The target was the carrier domain of nonribosomal peptide synthetase 4 from Gibberella zeae.

Target sequence: APASDMEKQLASMWAHVLNVDANTIGVEDHFFRLGGDSIAAMQLVTLARKSNINLTVTGVFQKGSLLDMAQSALPLS

Starting antibody Fv, with its heavy and light chains each numbered sequentially: VH: EVKLVESGGDLVKPGGSLKLSCAASGFTFSSYNMSWVRQTPDKRLEWVATIKDDGSETYYPDSVKGRFTISRDNAKNTLYLQIDSLKSEDTAIYFCARVFDDRGMDYWGQGTSVTVSS VL: DIVMTQSPATLSVTPGDRVSLSCRASQTVSMLLHWYQQKSHESPRLLIKFNKVLDSGIPSRFSGSGSGSDFTLSINSVEPEDVGVYYCQNAIEYPPTFGGGTKLEIK

The predicted pose of the binder on its target:
């Protein structure tokens, strides 16, 4: 289950974009295995940008799990 | 309205140098990574350089590394390519391109022609 | 470096035909592949992003299929203005490499 604020925020975005229930998304889940494709990935990146979360479509396909995506999306400052 | 206009292409001898420029308008130049891509006479496309939006990192293929230098001036909305130690295989049309995601090119200029001939 | 191989080199068709252009990568590029169109005397133009997403203004007759190392660009019903050269491009790693192109022409 998602634990960090970033993990919870991303899980909510995944649920919206993938049209699935947010409570079914675990930290070891992969975006493409839950039905994500290029279109969904672009929608996710757009949604994340509105919340100042820096994702790329390349990152979505290469960063395995929700946990990995959350770690790579954390702001540097 | 994104517009990219290259200039500085010329006929040069092997071993010579040339500096290409690309004037950008219609978008926030400093927010985008930028690339140079060349098209050789046989119509093949070859990526030759990328520079990060803030200029902090540059990338090159082995074929041009050490001879080509990409740079940018965000205050002037201008991208540059310095090409040194020119070889005949550097003959091409050089395009300025705006990068999307990491390695794609969503807008291309009209190109500037470089011919290396003895 | 990832080698992108496109086939056929040239494809001659009649308007209205459905066509398919092949692009093969020497190793997996996942879905990180882009398609470009270059018309005569013009610069390349982004056509399809990530093999699936049409760029703005691209007609719906264009589509991409495949994944991993085998990709196909399809044109549902070819129009005369589709004449040009089509390039695929690996976007998974540096160097981003292009295929040799497929020239589409109307007979």
């Amino acid at each position: 289950a998602p634990a960090s604020d970033m993990e919870k925020q991303l899980a909510s975005m995944w649920a919206h974009v993938l049209n699935v229930d947010a409570n079914t998304i675990g930290v070891e889940d992969h975006f493409f295995r839950l039905g994500g494709d290029s279109i969904a990935a672009m929608q996710l990146v757009t949604l994340a940008r509105k919340s100042n979360i820096n994702l790329t479509v390349t990152g979505v396909f290469q960063k395995g799990s929700l946990l990995d995506m959350a770690q790579s999306a954390l702001p540097l400052s | 309205e994104v517009k990219l206009v290259e200039s500085g292409g010329d006929l040069v001898k092997p071993g010579g140098s040339l500096k290409l420029s690309c004037a950008a308008s219609g978008f926030t130049f400093s927010s985008y990574n930028m690339s140079w891509v060349r098209q050789t006479p046989d119509k093949r496309l070859e990526w030759v350089a990328t520079i990060k939006d803030d200029g902090s990192e540059t990338y090159y293929p082995d074929s041009v590394k050490g001879r080509f230098t990409i740079s940018r001036d965000n205050a002037k909305n201008t991208l540059y390519l310095q090409i040194d130690s020119l070889k005949s295989e550097d003959t091409a049309i050089y395009f300025c391109a705006r990068v999307f995601d990491d390695r794609g090119m969503d807008y291309w200029g009209q190109g500037t022609s470089v011919t290396v001939s003895s | 470096d990832i080698v992108m191989t496109q086939s056929p080199a040239t494809l001659s068709v009649t308007p209205g035909d459905r066509v398919s252009l092949s692009c093969r990568a020497s190793q997996t590029v996942s879905m990180l592949l882009h398609w470009y169109q270059q018309k005569s005397h013009e610069s390349p133009r982004l056509l399809i992003k990530f093999n699936k997403v049409l760029d703005s203004g691209i007609p719906s007759r264009f589509s991409g299929s495949g994944s991993g190392s085998d990709f196909t660009l399809s044109i549902n019903s070819v129009e005369p203005e589709d004449v040009g050269v089509y390039y695929c491009q690996n976007a998974i790693e540096y160097p981003p490499t292009f295929g040799g192109g497929t020239k589409l022409e109307i007979k």

All structures and outcomes described here came from computation, and none from measurement.

The first design carried light F50->S, in CDR-L2. The phenylalanine had rested against target M42 and V57 and formed a backbone hydrogen bond with target S38. The complex bearing this mutation was predicted to be far looser than the starting one. No reliable placement on the target emerged, and the mutation was dropped. Serine is small and polar, so the likely cause was loss of the broad nonpolar surface that the ring had offered to the methionine and valine.

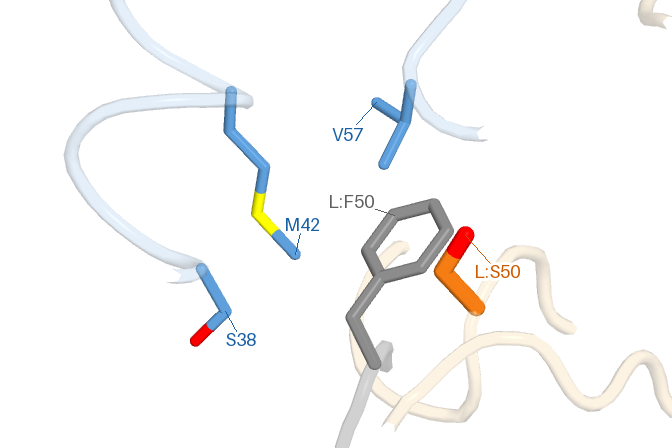
Light F50->S beside target S38, M42 and V57, with the old side chain in gray, the new one in orange and target residues in blue. Here and below, any dashes link polar atoms that lie close in one sampled model; the text goes by what most predictions agree on, which may be fewer bonds.

The next mutation was heavy D101->T, in CDR-H3. The aspartate had lain against target T56 and V57, hydrogen bonding to the backbone of V57 and T58 and also to the T58 side chain. The computed effect on binding was strongly unfavorable. The model could not settle on a bound arrangement, and aspartate was retained. A carboxylate can accept hydrogen bonds from backbone amides exposed at the start of a helix, where these target residues lay, and the lone hydroxyl of threonine was probably a poor substitute.

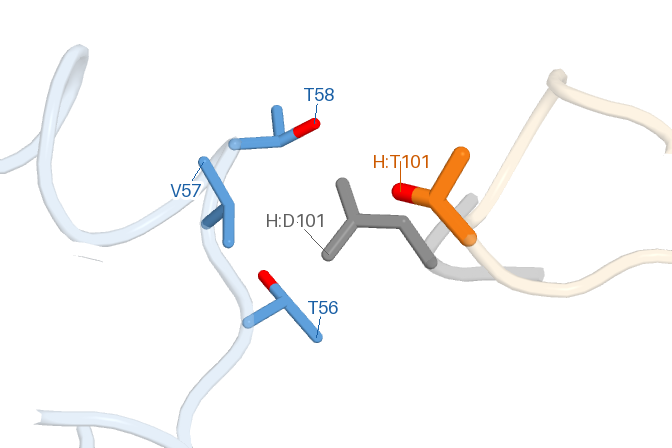
Heavy D101->T, superimposed on the earlier design's pose, with target T56, V57 and T58.

Light M31->Q altered a CDR-L1 residue that touched target F61. Against the starting design, it was predicted to leave binding about unchanged. Glutamine lay against the same ring, which suggested that a flexible side chain of similar length could supply this contact even with a polar tip. Methionine stayed.

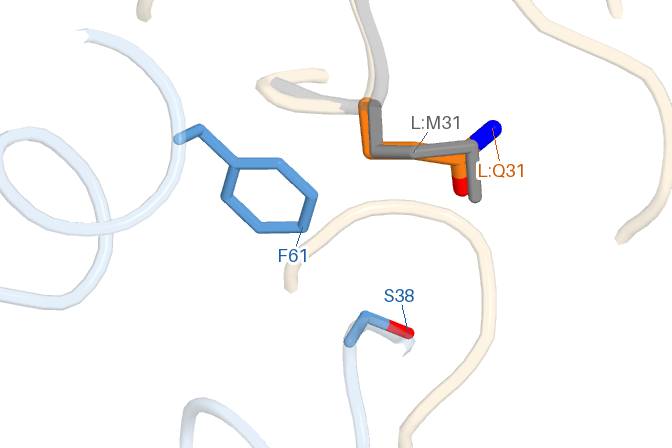
Light M31->Q with target S38 and F61.

Light K52->T replaced a CDR-L2 lysine that had leaned on target S38. In this case, predicted binding improved. The threonine only grazed S38, so the contacts did not explain the gain. Removing a long, charged side chain from beside the serine may have eased the fit of the loop. This became the best design so far, and later designs were built on it.

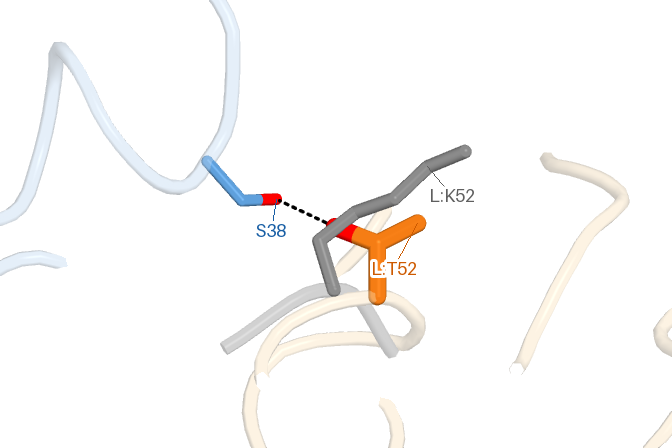
Light K52->T next to target S38.

The following design combined heavy D101->Y/light F50->S/light T52->H. These mutations replaced the aspartate bonded to target V57 and T58, the ring lying on target M42 and V57, and the threonine at the edge of target S38. Together they greatly weakened predicted binding. No dependable complex was obtained, and none was kept. Light F50->S had been severely damaging alone and could have accounted for the result, so little could be concluded about the tyrosine or histidine.

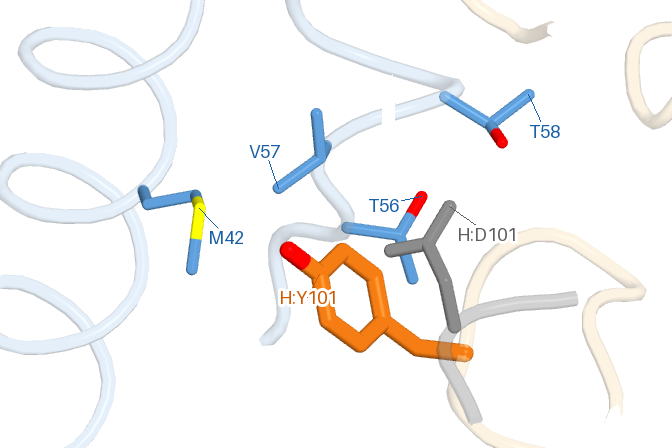
Heavy D101->Y, overlaid on the earlier design's pose, with target M42, T56, V57 and T58.

Heavy D102->E lengthened a CDR-H3 side chain that had only just reached target T56 and T58. The resulting complex was predicted to be tighter than with the best design so far. Glutamate formed a hydrogen bond to T56 and sat against both threonines. Its extra methylene group apparently brought the same acidic group within bonding distance while adding some contact surface. The mutation was carried forward alongside light T52.

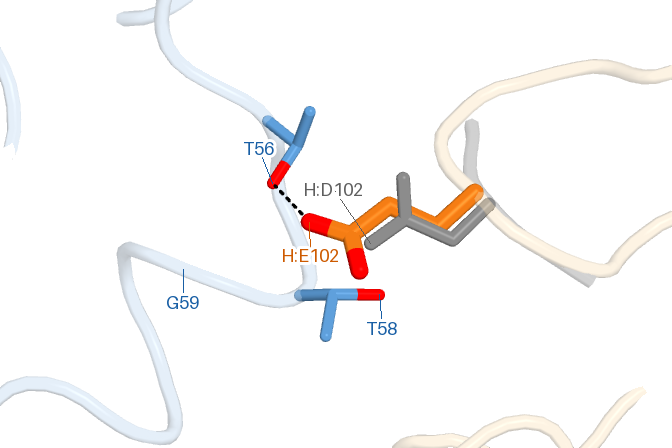
Heavy D102->E with target T56, T58 and G59.

Heavy E57->D shortened a CDR-H2 residue that had no persistent contact with the target. Its computed effect on binding was essentially null. The aspartate was equally out of reach, so side-chain length presumably mattered little here, and glutamate remained.

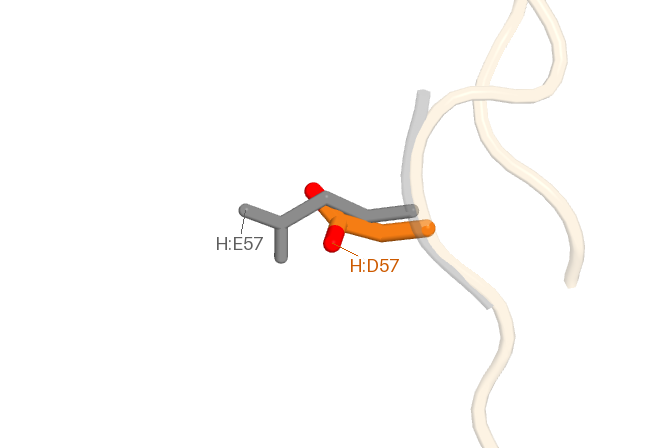
Heavy E57->D, with no target residue near enough to be drawn.

Light P96->I changed a CDR-L3 proline that also lay clear of the target. Relative to the best design so far, the variant was expected to bind about equally well. Isoleucine made no lasting contact either. Replacing proline can free a loop's backbone, but any such change seemed not to affect the interface, and the mutation was set aside.

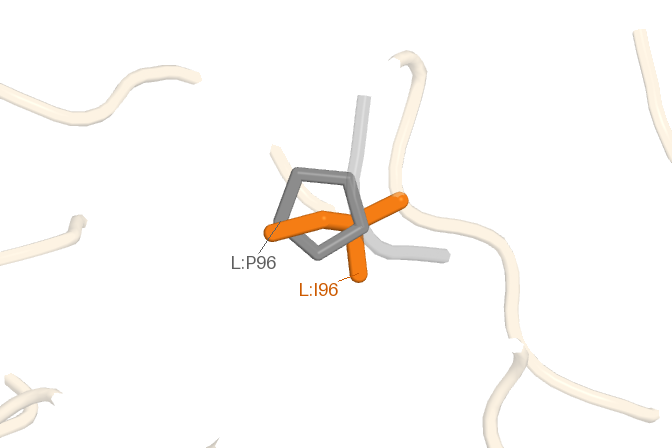
Light P96->I, with no target residue in close range.

Heavy T58->I concerned another CDR-H2 position without a regular partner on the target. Here, modelled binding stayed roughly where it was. The isoleucine remained away from the target, and its added hydrophobic surface presumably had nothing there to bury against. Threonine was kept.

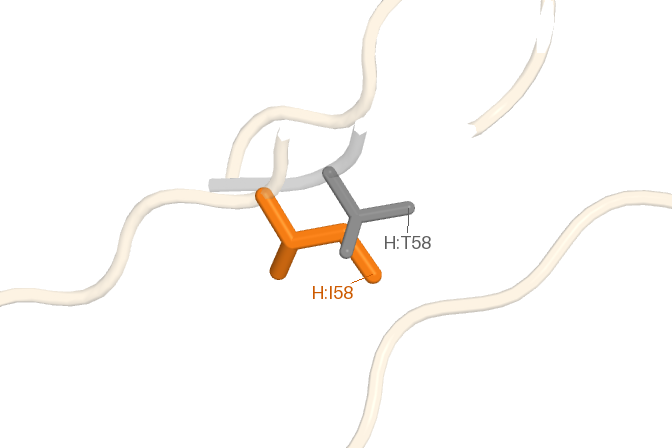
Heavy T58->I, too far from the target for any of its residues to be shown.

The next design bore heavy D101->E/light F50->Y/light A91->V. The aspartate had bonded to target V57 and T58, the phenylalanine had contacted target S38, M42 and V57, and the alanine, in CDR-L3, had brushed target T58. The combination weakened predicted binding. Tyrosine preserved the contacts of phenylalanine, and valine still scarcely reached T58. Heavy E101, however, gave up the contacts of the aspartate and formed a salt bridge with target R49. Heavy E102 and R103 gained hydrogen bonds to target T58, while E102 ceased to pack against it and light K49 lost touch with target M42.

One plausible reading was that glutamate was too long for the site occupied by aspartate and that the new polar contacts did not compensate. None of these mutations was tested alone, so the cause remained uncertain, and all were discarded.

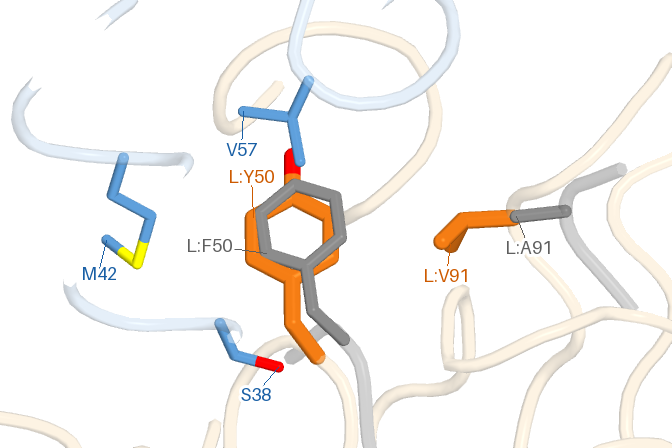
Light F50->Y/A91->V with target S38, M42 and V57.

Heavy D101->P again replaced the aspartate that lay on target T56 and V57 and bonded to V57 and T58. This complex was predicted to be much looser than with the best design so far. It had no well-defined binding geometry and was not pursued. Proline has no side-chain group able to accept hydrogen bonds and may also have distorted CDR-H3. Taken with the earlier substitutions, the result suggested that the site needed both a carboxylate and the short reach of aspartate.

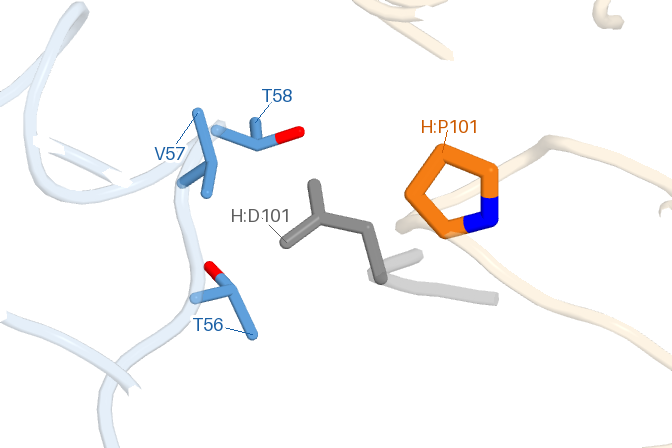
Heavy D101->P, placed on the earlier design's pose, with target T56, V57 and T58.

Heavy E102->H exchanged the glutamate that bonded to target T56 and lay against T56 and T58. The predicted effect on binding was highly unfavorable. The binder could no longer be positioned with confidence, and glutamate stayed. Loss of the hydrogen bond alone seemed an insufficient explanation, because the original aspartate had supported a complex without it. More probably, this position favored a negative charge or could not accommodate a rigid ring.

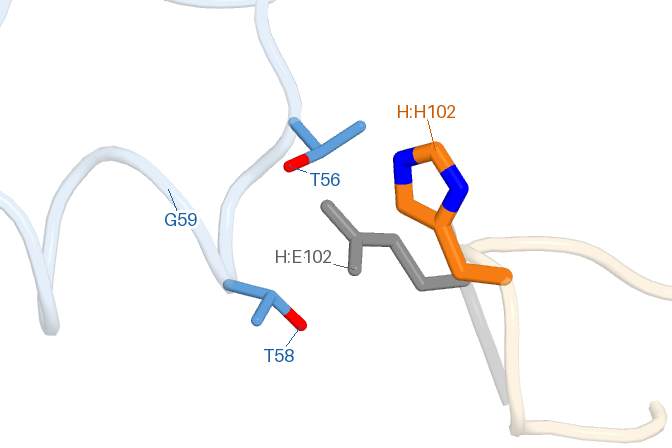
Heavy E102->H, superimposed on the earlier design's pose, with target T56, T58 and G59.

Light L32->W enlarged a CDR-L1 residue that by then sat against both target T58 and F61. Compared with the best design so far, it was predicted to give a far poorer binder. No credible docked structure resulted, and leucine was retained. The indole ring was probably too bulky for the space beside these helix residues and may have kept neighboring loops from reaching the target.

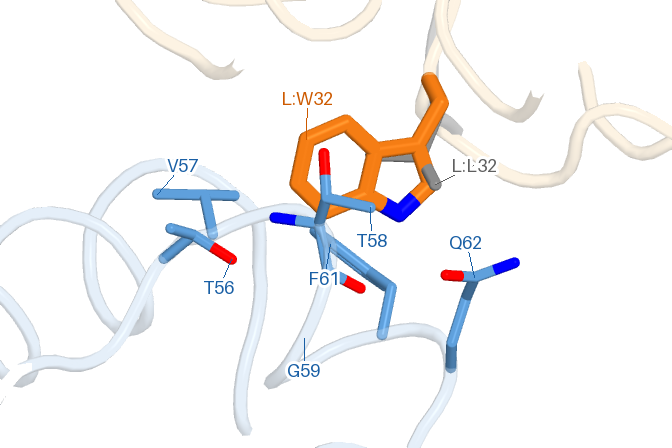
Light L32->W, overlaid on the earlier design's pose, with target T56, V57, T58, G59, F61 and Q62.

Another design joined heavy T58->I/light S30->T/light L33->V. Of the original residues, only light S30, in CDR-L1, had met the target, making marginal contact with F61. With these mutations, computed binding remained about the same. Light T30 still only skimmed F61, and the other new side chains stayed out of contact. The largely unaltered interface was consistent with the outcome, and the set was not adopted.

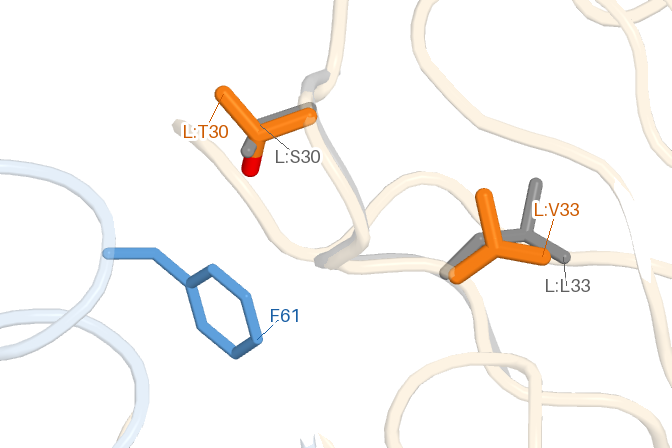
Light S30->T/L33->V near target F61.

Light V29->G/S30->T/Y94->F changed CDR-L1 and CDR-L3 together. The serine had been at the margin of target F61, whereas the valine and tyrosine had made no sustained contact. This set strengthened predicted binding. Light T30 now rested on F61 and light I92 on target Q62, while light M31 left F61 and light K49 left target M42. Neither G29 nor F94 engaged the target.

Since the threonine had made no such contact in the preceding design, the flexibility of glycine may have let CDR-L1 shift and present it to the ring. An indirect contribution from F94 was also possible, and no single mutation could be credited. The whole set was carried forward.

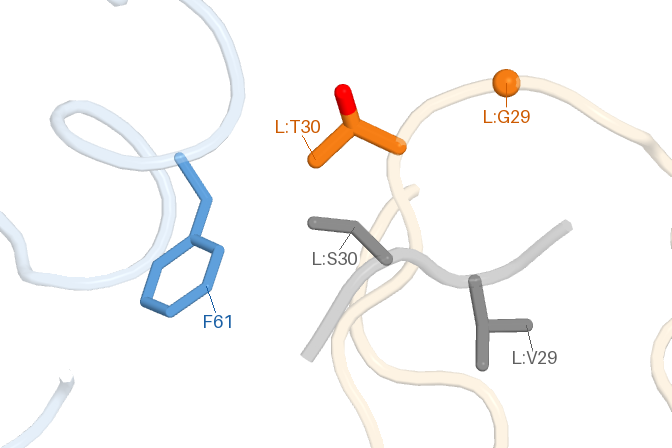
Light V29->G/S30->T near target F61.

Light L32->I substituted an isomer for the leucine lying against target T58 and F61. The complex was predicted to be looser than with the best design so far. Isoleucine touched the same residues, so the identity of the contacts did not account for the decline. Its branch closer to the backbone may have fitted less well or strained the loop. Together with the tryptophan result, this suggested that both size and shape mattered, and leucine was kept.

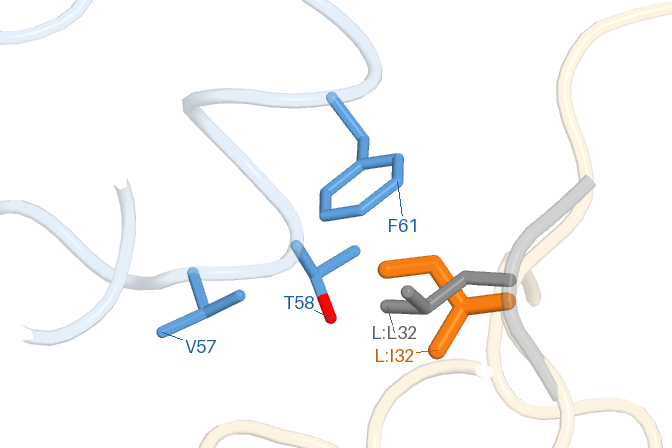
Light L32->I with target V57, T58 and F61.

The best design overall therefore carried heavy D102->E and light V29->G/S30->T/K52->T/Y94->F. It was predicted to bind far better than the starting design, although confidence in its modelled interface was only moderate.

Final sequence: VH: EVKLVESGGDLVKPGGSLKLSCAASGFTFSSYNMSWVRQTPDKRLEWVATIKDDGSETYYPDSVKGRFTISRDNAKNTLYLQIDSLKSEDTAIYFCARVFDERGMDYWGQGTSVTVSS VL: DIVMTQSPATLSVTPGDRVSLSCRASQTGTMLLHWYQQKSHESPRLLIKFNTVLDSGIPSRFSGSGSGSDFTLSINSVEPEDVGVYYCQNAIEFPPTFGGGTKLEIK

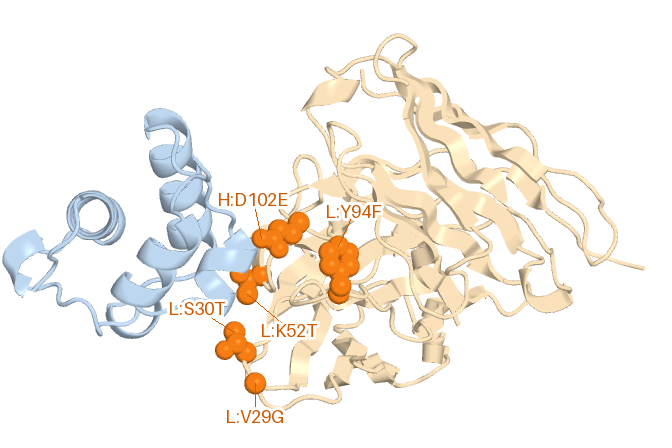
The whole final complex, with the target in pale blue, the binder in pale orange and side chains that differ from the start as orange spheres.

The predictions favored a binder that met target T56, V57 and T58 with acidic side chains: a short aspartate at heavy 101 to bond with the backbone and T58, and a longer glutamate at heavy 102 to reach T56. Target M42 and V57 were best served by an aromatic ring at light 50, which also held a backbone hydrogen bond to target S38, with light V53 lying against S38 and M42. Leucine at light 32 suited target T58 and F61. In the final model, light T30, preceded by glycine, also covered F61, and light I92 met target Q62 through packing and a backbone hydrogen bond. At light 52, threonine was preferred to lysine.

The predictions argued against replacing heavy D101, placing histidine at heavy 102, reducing light F50 to a small polar residue, and putting a bulky or beta-branched side chain at light 32. The substitutions at light 31, light 96, heavy 57 and heavy 58 offered no computed advantage.